# Designing a minibinder against a fungal L-PSP-like protein

The target is an endoribonuclease L-PSP/chorismate mutase-like protein from Dikarya. Its binding site combines a helical stretch with neighboring strands.

Target sequence: MSSPTAGSTGRAPAFFTYPGYGETLLQEMRYNQAVRIEDRIETAGQGGWNPTTGEIPASLTDEIDQAFANVDLALRAAGGQGWSQVYRIRLYALDEAMVPEGLGRMVENIDKWCGGGGGVAPSSGGSGGSAGEGDAKQGERRRPILTGVGVSMLGQPGMRIEIEVAAYAP

Starting binder, 80 residues: MDWKELFAPEDLEELQRRVDGDASDEDLRAFVAAAFERAAAAHPDIDVEQIAALFFHWFRSGNPSSNIRGVLRRMLKRYR

Co-folded model of the target and the binder:
Amino acid sequence: MSSPTAGSTGRAPAFFTYPGYGETLLQEMRYNQAVRIEDRIETAGQGGWNPTTGEIPASLTDEIDQAFANVDLALRAAGGQGWSQVYRIRLYALDEAMVPEGLGRMVENIDKWCGGGGGVAPSSGGSGGSAGEGDAKQGERRRPILTGVGVSMLGQPGMRIEIEVAAYAP
Amino acid sequence: MDWKELFAPEDLEELQRRVDGDASDEDLRAFVAAAFERAAAAHPDIDVEQIAALFFHWFRSGNPSSNIRGVLRRMLKRYR
């Protein structure tokens, strides 16, 4: 039952959502959570909503954790391998998220999900060129590009952060 | 790390007094900068200086869109 043209999926965008709240958003707000064009996946902005109920956690750090997890969910719904394939992050935040509680948790999540960089400052220096050293520098070079934007409001009451990404998923 | 515990409790108490009082935004920034310095000394295993740099980049002096007093007040309310 394959398409008559072997590359037809690469020519037209394919749209995806995830079970639960992703389906609710498609039905009620009329949008999908990810789109795939050939080897590229782009996500809609992901808030920290519970992916089943749509509720935003009262805890700021729980909202941040869930937003990063929802990005992973959206990428996988489109057939990707999650955060390891992300090359571009756009982060939208209310000022109230940009206090140490939020900033610290955002840094921890970027380090956890984007890997490689480890979050450890390279002040220990070591430019020995060893295989292990080369791997560490390679990880830093593969950290996604990032734009952070302050906004006055987001699309759902209670939202303080929203994240959209692009990924290369061959 | 529990980032609500970044600042010393006595610094949170003083910040609350300053936010509720008549400290200027510049006085608030100066106090928060000092609180970050103490936090960096108290938490040598994490990069507190990175968090401070991000915070002040966002709430920099002279930014008319900045509401550092309101943000700090809401932060402190969450810590209760």
């Amino acid at each position: 039952m394959s398409s008559p043209t072997a590359g037809s999926t690469g020519r037209a965008p394919a749209f995806f959502t995830y079970p639960g709240y992703g389906e609710t958003l498609l039905q009620e707000m009329r949008y999908n959570q990810a789109v795939r064009i050939e080897d590229r996946i782009e996500t809609a902005g992901q808030g920290g909503w519970n992916p089943t109920t749509g509720e935003i956690p009262a805890s700021l750090t729980d909202e941040i954790d869930q937003a990063f997890a929802n990005v992973d969910l959206a990428l996988r719904a489109a057939g990707g391998q999650g955060w390891s394939q992300v090359y571009r992050i756009r982060l939208y935040a209310l000022d109230e998220a940009m206090v140490p509680e939020g900033l610290g948790r955002m840094v921890e999540n970027i380090d956890k999900w984007c890997g490689g960089g480890g979050g450890v400052a390279p002040s220990s220096g070591g430019s020995g060129g060893s295989a292990g050293e080369g791997d560490a520098k390679q990880g830093e070079r593969r950290r996604p590009i990032l734009t952070g934007v302050g906004v006055s409001m987001l699309g759902q009451p209670g939202m303080r952060i929203e994240i959209e990404v692009a990924a290369y998923a061959p | 790390m529990d980032w609500k515990e970044l600042f010393a409790p006595e610094d949170l108490e003083e910040l609350q007094r300053r936010v509720d009082g008549d400290a200027s935004d510049e006085d608030l920034r100066a106090f928060v900068a000092a609180a970050f310095e103490r936090a960096a000394a108290a938490h040598p295993d994490i990069d507190v200086e990175q968090i401070a740099a991000l915070f002040f980049h966002w709430f920099r002096s002279g930014n008319p869109s900045s509401n550092i007093r309101g943000v700090l007040r809401r932060m402190l309310k969450r810590y209760r």

Every structure and binding effect described here is a computed prediction, not an experimental finding.

Initially, the binder's third helix lays I51, L54 and F55 against target L103, while its opening loop meets target P100 and E101. Each round makes several substitutions in the template, the best binder so far, so individual effects can only be inferred.

## Round 1: K to R at position 4, L to Q at 6, F to L at 36, D to K at 47

Problem: Do these substitutions make the binder stickier?

Solution: No, it is predicted to be far less sticky. No reliable pose emerges. Binder L6 and F36 both touch target P100 in the template, so altering them may loosen a hydrophobic patch.

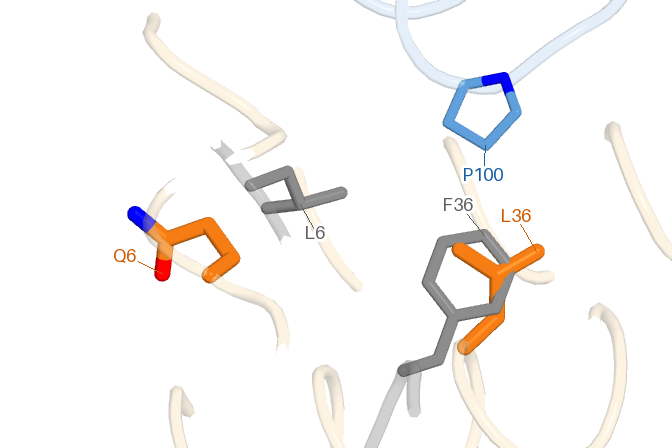
F to L at position 36 and L to Q at 6 near target P100, with old side chains gray, new ones orange and target residues blue. Here and below, any dashes link polar atoms that lie close in one sampled model; the text follows the consensus of the predictions, so the two can differ.

## Round 2: W to F at position 58, V to F at 71

Problem: Is this variant worth synthesizing for tighter binding?

Solution: Likely yes: predicted binding improves, and it becomes the template. Binder F58 gives up tryptophan's hydrogen bond to target D95 but reaches target L91, A93 and L103, suggesting that the smaller ring suits this nonpolar surface. Binder F71 adds contact with target M98. The pose shifts, and binder M1 and W3 now hydrogen-bond to the target backbone.

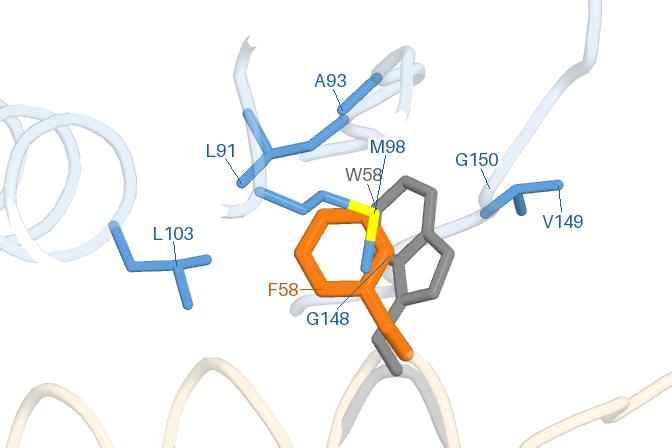
W to F at position 58 among target L91, A93, M98 and L103, with the old binder overlaid on the new pose.

## Round 3: M to I at position 1, D to I at 2, Q to V at 50, H to W at 57

Problem: Does this variant bind more or less avidly?

Solution: Far less avidly, by prediction, and its placement is uncertain. The template's H57 hydrogen-bonds to the backbone of target L146, where tryptophan may be too bulky.

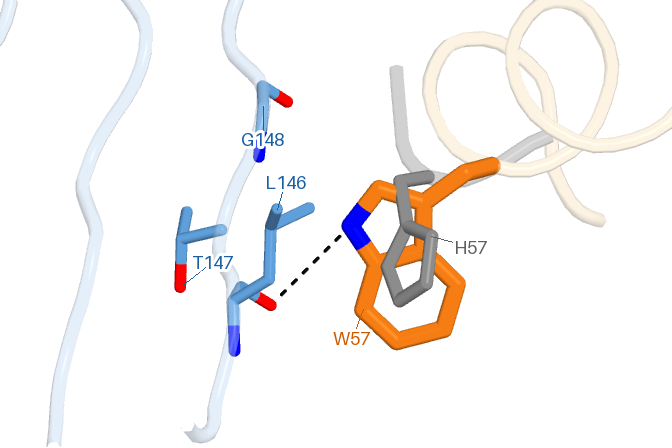
H to W at position 57 beside target L146, T147 and G148.

## Round 4: F to W at position 55, F to K at 71, R to K at 78

Problem: Is the binder stickier after these substitutions?

Solution: No, it is modelled as much less sticky. Binder W55 still meets target L103, but K71 loses phenylalanine's contacts with target D95 and M98. A flexible, charged chain probably replaces that ring poorly.

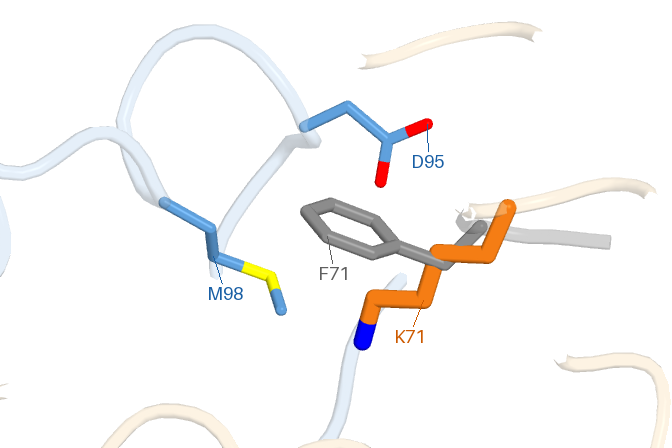
F to K at position 71 beside target D95 and M98.

## Round 5: L to A at position 54, F to W at 58, R to Y at 60, F to V at 71

Problem: If tighter binding is the goal, is this worth making?

Solution: No, it is expected to bind far worse. Binder A54 loses target M106, V107 and L146, V71 disengages, and Y60 lacks arginine's hydrogen bond. Binder W58 finds new partners in a shifted pose, apparently without making up the losses.

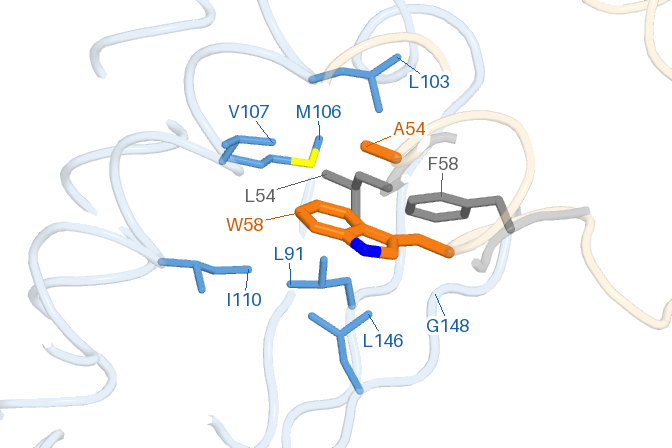
F to W at position 58 and L to A at 54 near target L91, L103, M106 and V107.

## Round 6: E to D at position 37, Q to G at 50, H to N at 57

Problem: Is binding now more or less avid?

Solution: More avid, the prediction suggests, and this becomes the template. Binder N57 keeps the hydrogen bond to target L146's backbone and adds one to target G148's. A short amide suits exposed strand backbone and plausibly helps, since binder D37 makes no lasting contact and G50 only grazes target V107.

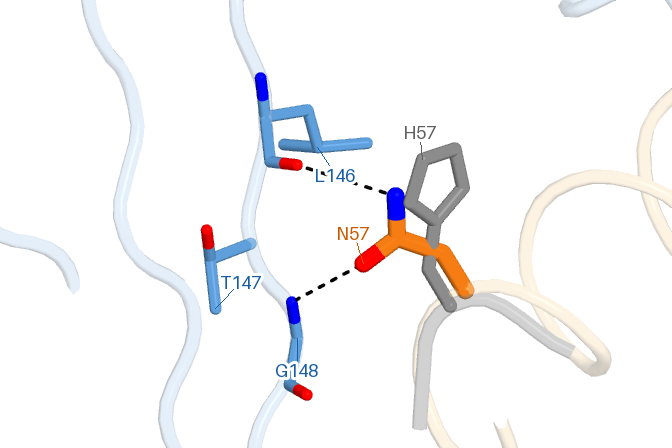
H to N at position 57 beside target L146, T147 and G148.

## Round 7: R to D at position 60, S to P at 61, N to K at 63, N to D at 67

Problem: Does this altered loop make the binder stickier?

Solution: Yes, it is predicted to be stickier, and all four substitutions enter the template. Binder K63 gains a hydrogen bond to the backbone of target G148. The other three stay off the target, though they may shape the loop.

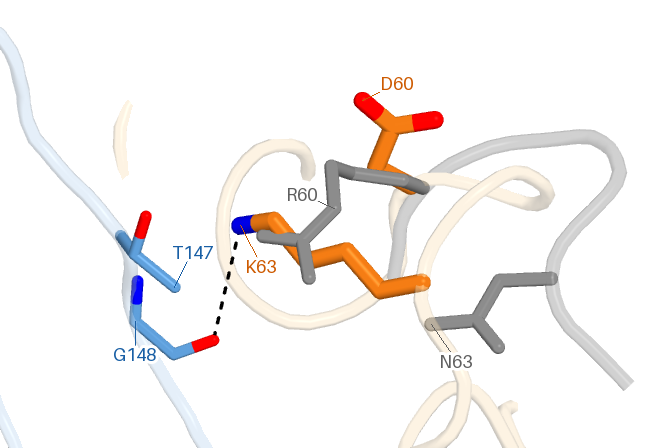
N to K at position 63 and R to D at 60 near target T147 and G148.

## Round 8: I to L at position 51, S to I at 65

Problem: Does this variant merit synthesis as a tighter binder?

Solution: No, its computed binding is worse. Binder L51 keeps target P100 and L103 but loses G104, while binder I65 merely brushes target V149. Isoleucine's branching may fit better against the space that glycine leaves on the target helix.

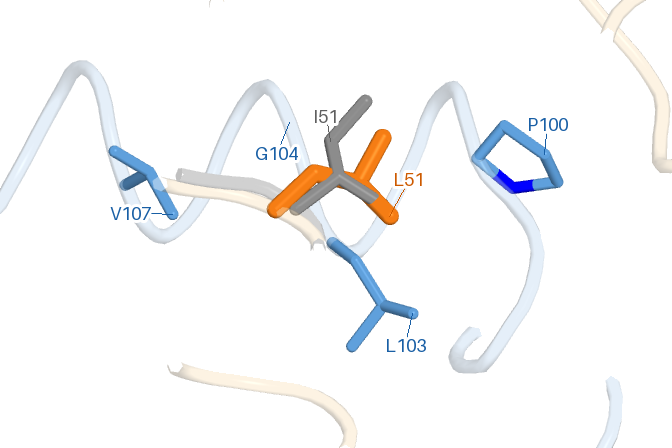
I to L at position 51 near target P100, L103 and G104.

## Round 9: W to N at position 3, I to M at 51, N to T at 57, F to T at 58

Problem: Does the binder now hold more or less avidly?

Solution: Much less avidly, as modelled. Binder N3 and T57 lose their predecessors' hydrogen bonds to the target backbone, and T58 falls short of target L91, A93 and L103. Several anchors seem to weaken together.

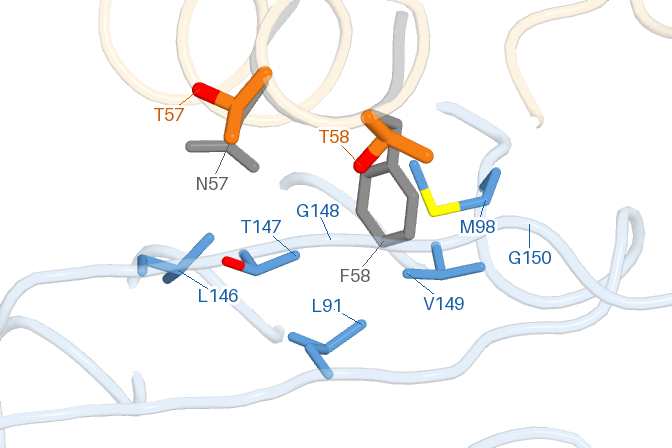
F to T at position 58 and N to T at 57 near target L91, M98, L146 and G148.

## Round 10: D to R at position 2, F to W at 55, F to L at 58

Problem: Do these substitutions give a stickier binder?

Solution: No, it is predicted to be less sticky. Binder W55 retains target L103, but L58 loses target L91, A93 and L103. Leucine is hydrophobic, yet seems to lack the ring's reach.

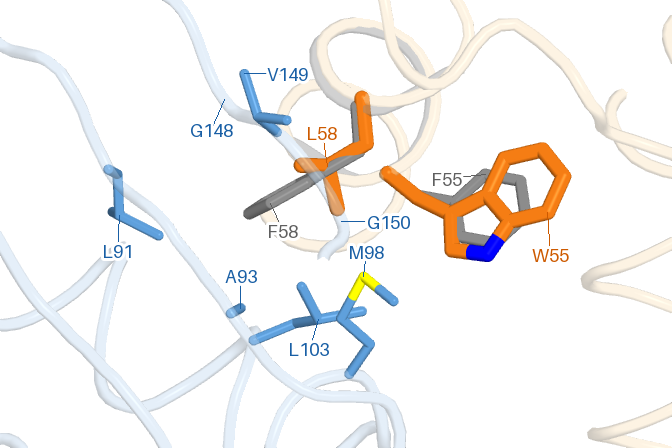
F to L at position 58 and F to W at 55 near target L91, A93, M98 and L103.

## Round 11: S to Q at position 65, R to Y at 74

Problem: Is this pair worth synthesizing for tighter binding?

Solution: No, expected binding is far worse. Binder Y74 touches target D95 but cannot form arginine's salt bridge. Binder position 65 stays out of contact, so the lost charge pair is the likelier cause.

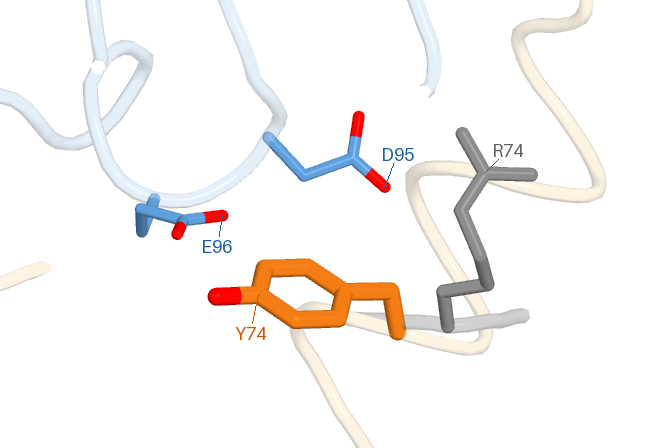
R to Y at position 74 beside target D95 and E96.

## Round 12: D to I at position 47, N to V at 57, F to V at 58

Problem: After these substitutions, is binding more or less avid?

Solution: Less avid, by prediction. Binder I47 removes a negative charge near target D111 and gains contacts along that helix. However, binder V57 has no side-chain hydrogen bonds and V58 covers less surface, which probably outweighs any gain.

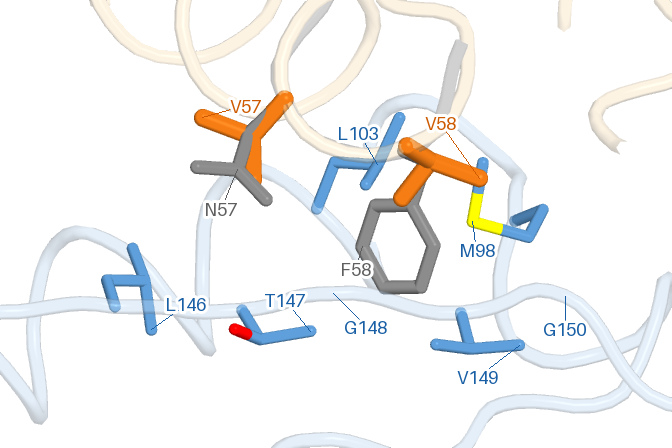
F to V at position 58 and N to V at 57 near target M98, L103, L146 and G148.

## Round 13: D to R at position 47, I to T at 51, F to H at 58, F to I at 71

Problem: Does this combination make the binder stickier?

Solution: No, it is computed to be far less sticky. With no dependable pose, new contacts cannot explain why. More polar residues at binder positions 51 and 58 may suit their nonpolar surroundings poorly.

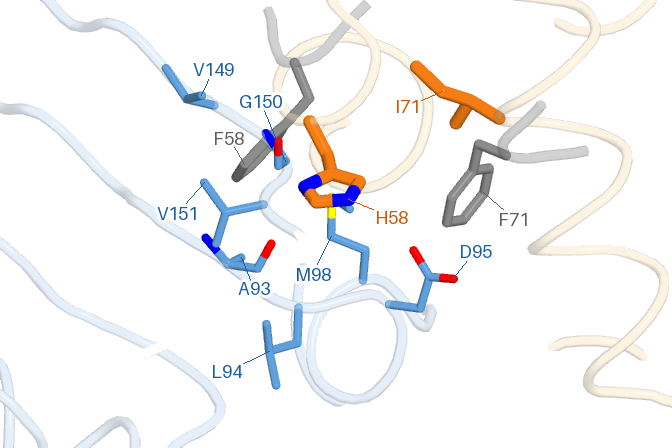
F to H at position 58 and F to I at 71 near target A93, D95 and M98, with the variant overlaid on the earlier pose.

## Round 14: I to Q at position 51, K to H at 63, F to K at 71

Problem: Would this variant be worth making for a tighter hold?

Solution: No, predicted binding is much worse, and the binder cannot be placed reliably. The template's I51 and F71 both rest on the target, so polar replacements may undo hydrophobic packing.

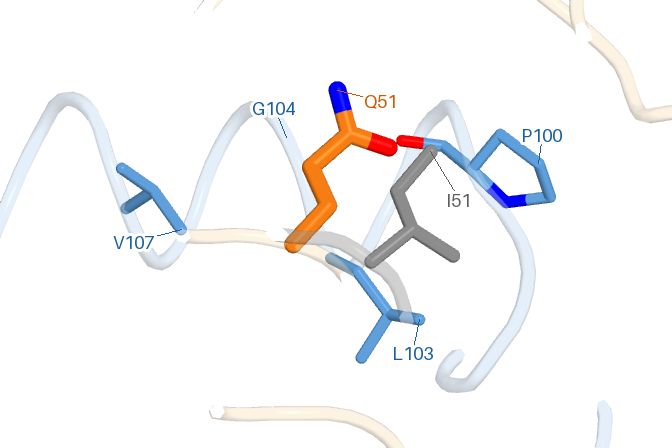
I to Q at position 51 near target P100, L103 and G104.

## Round 15: M to F at position 1, D to W at 2, K to H at 63, S to I at 65

Problem: Does this version bind more or less avidly?

Solution: Less avidly, the prediction suggests. Binder F1 preserves methionine's contacts, while W2 and I65 settle against target V99 and V149, respectively. Binder H63 loses the hydrogen bond to target G148, which may matter more than the added packing.

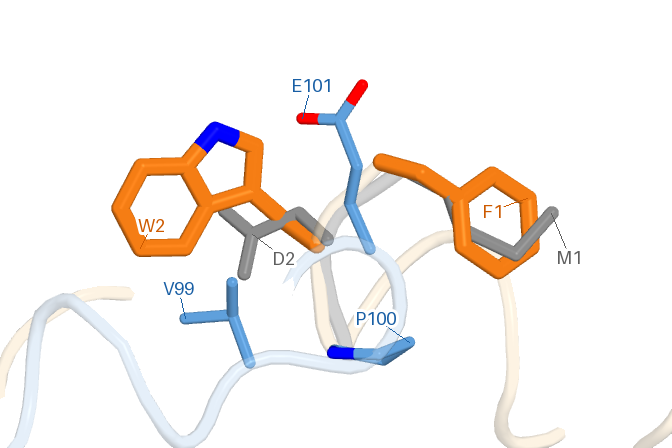
M to F at position 1 and D to W at 2 beside target V99, P100 and E101.

## Round 16: L to M at position 54, N to Q at 57, F to L at 58, S to F at 65

Problem: Is the resulting binder stickier?

Solution: No, it is modelled as far less sticky. Binder M54 and L58 both lose target L91, and Q57 bonds to target L146 but no longer G148. These three keep similar chemistry, which suggests that length and shape matter here.

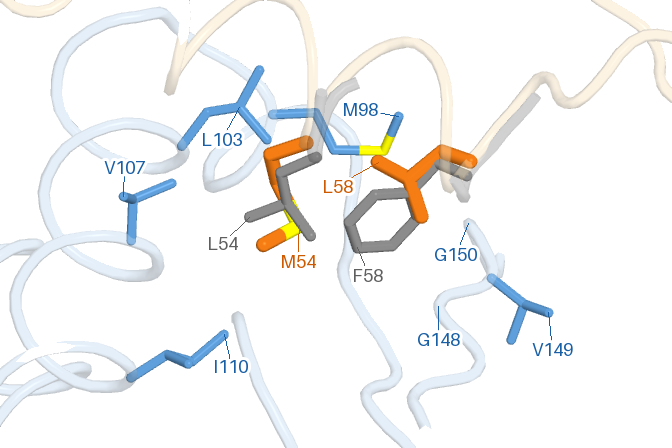
F to L at position 58 and L to M at 54 near target M98, L103 and V107.

## Round 17: L to F at position 6, F to V at 55

Problem: For tighter binding, is this variant worth synthesizing?

Solution: No, it is expected to bind worse. Binder F6 still meets target P100, but V55 hardly reaches target L103. Binder F58 also loses that leucine and M1 loses its contacts, so F55 may support the surrounding interface.

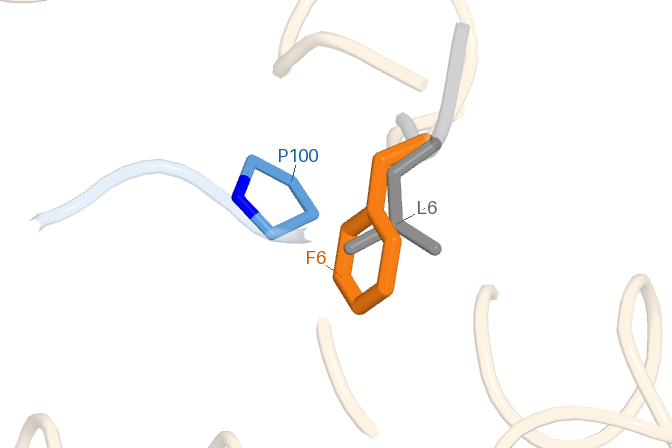
L to F at position 6 beside target P100.

## Round 18: M to W at position 1, W to E at 3, K to T at 63, R to E at 74

Problem: Do these substitutions leave binding more or less avid?

Solution: Far less avid, by prediction. Binder E3 trades tryptophan's hydrophobic contacts for a place beside the like-charged target E101. Binder E74 loses the salt bridge, and T63 the bond to target G148. Acidic residues probably suit this acidic helical stretch poorly.

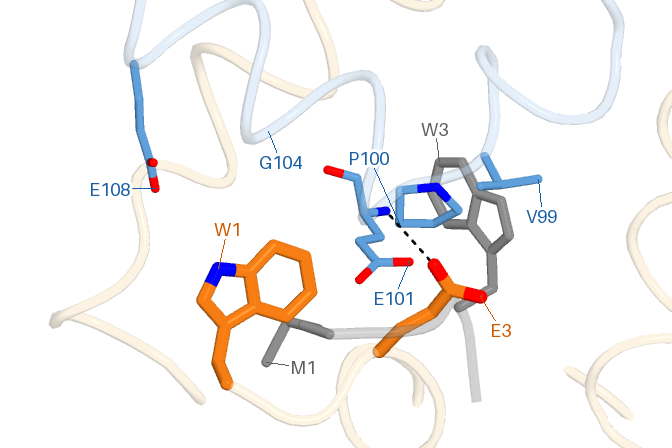
W to E at position 3 and M to W at 1 near target P100 and E101, with the old binder overlaid on the new pose.

## What this target wants from a binder

The best design comes from round 7 and carries the substitutions of rounds 2, 6 and 7. It is predicted to bind far better than the start, with a confidently modelled interface.

Final sequence: MDWKELFAPEDLEELQRRVDGDASDEDLRAFVAAAFDRAAAAHPDIDVEGIAALFFNFFDPGKPSSDIRGFLRRMLKRYR

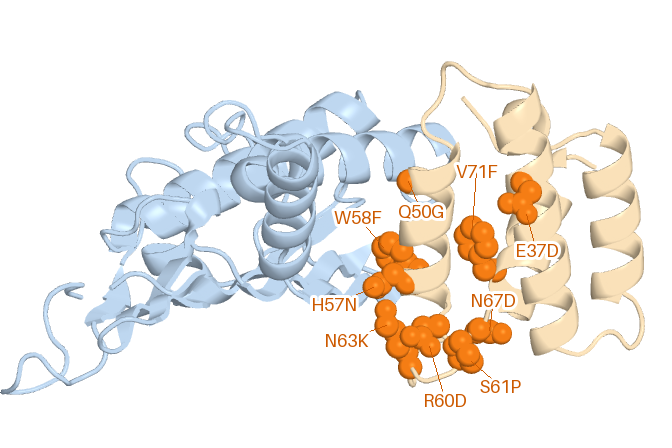
The final complex, with the target pale blue, the binder pale orange and side chains that differ from the start as orange spheres.

The predictions favor a closely fitted hydrophobic center: binder F58 spanning target L91, A93, M98 and L103, with binder I51, L54 and F55 gathered around that same L103. Binder W3 and F71 extend the packing over target M98, and binder M1 and L6 cover target P100.

At the edges, they favor specific polar partners: a short amide at binder position 57 and lysine at 63 for the target's strand backbone, and arginine at 74 for target D95.

They disfavor variants that shrink, enlarge or add polarity to binder F58, put polar residues at 51 or 71, or place acids at 3 and 74. Extra hydrophobic contact at the rim does not appear to repay lost hydrogen bonds. Because no substitution is tested alone, each preference remains an inference.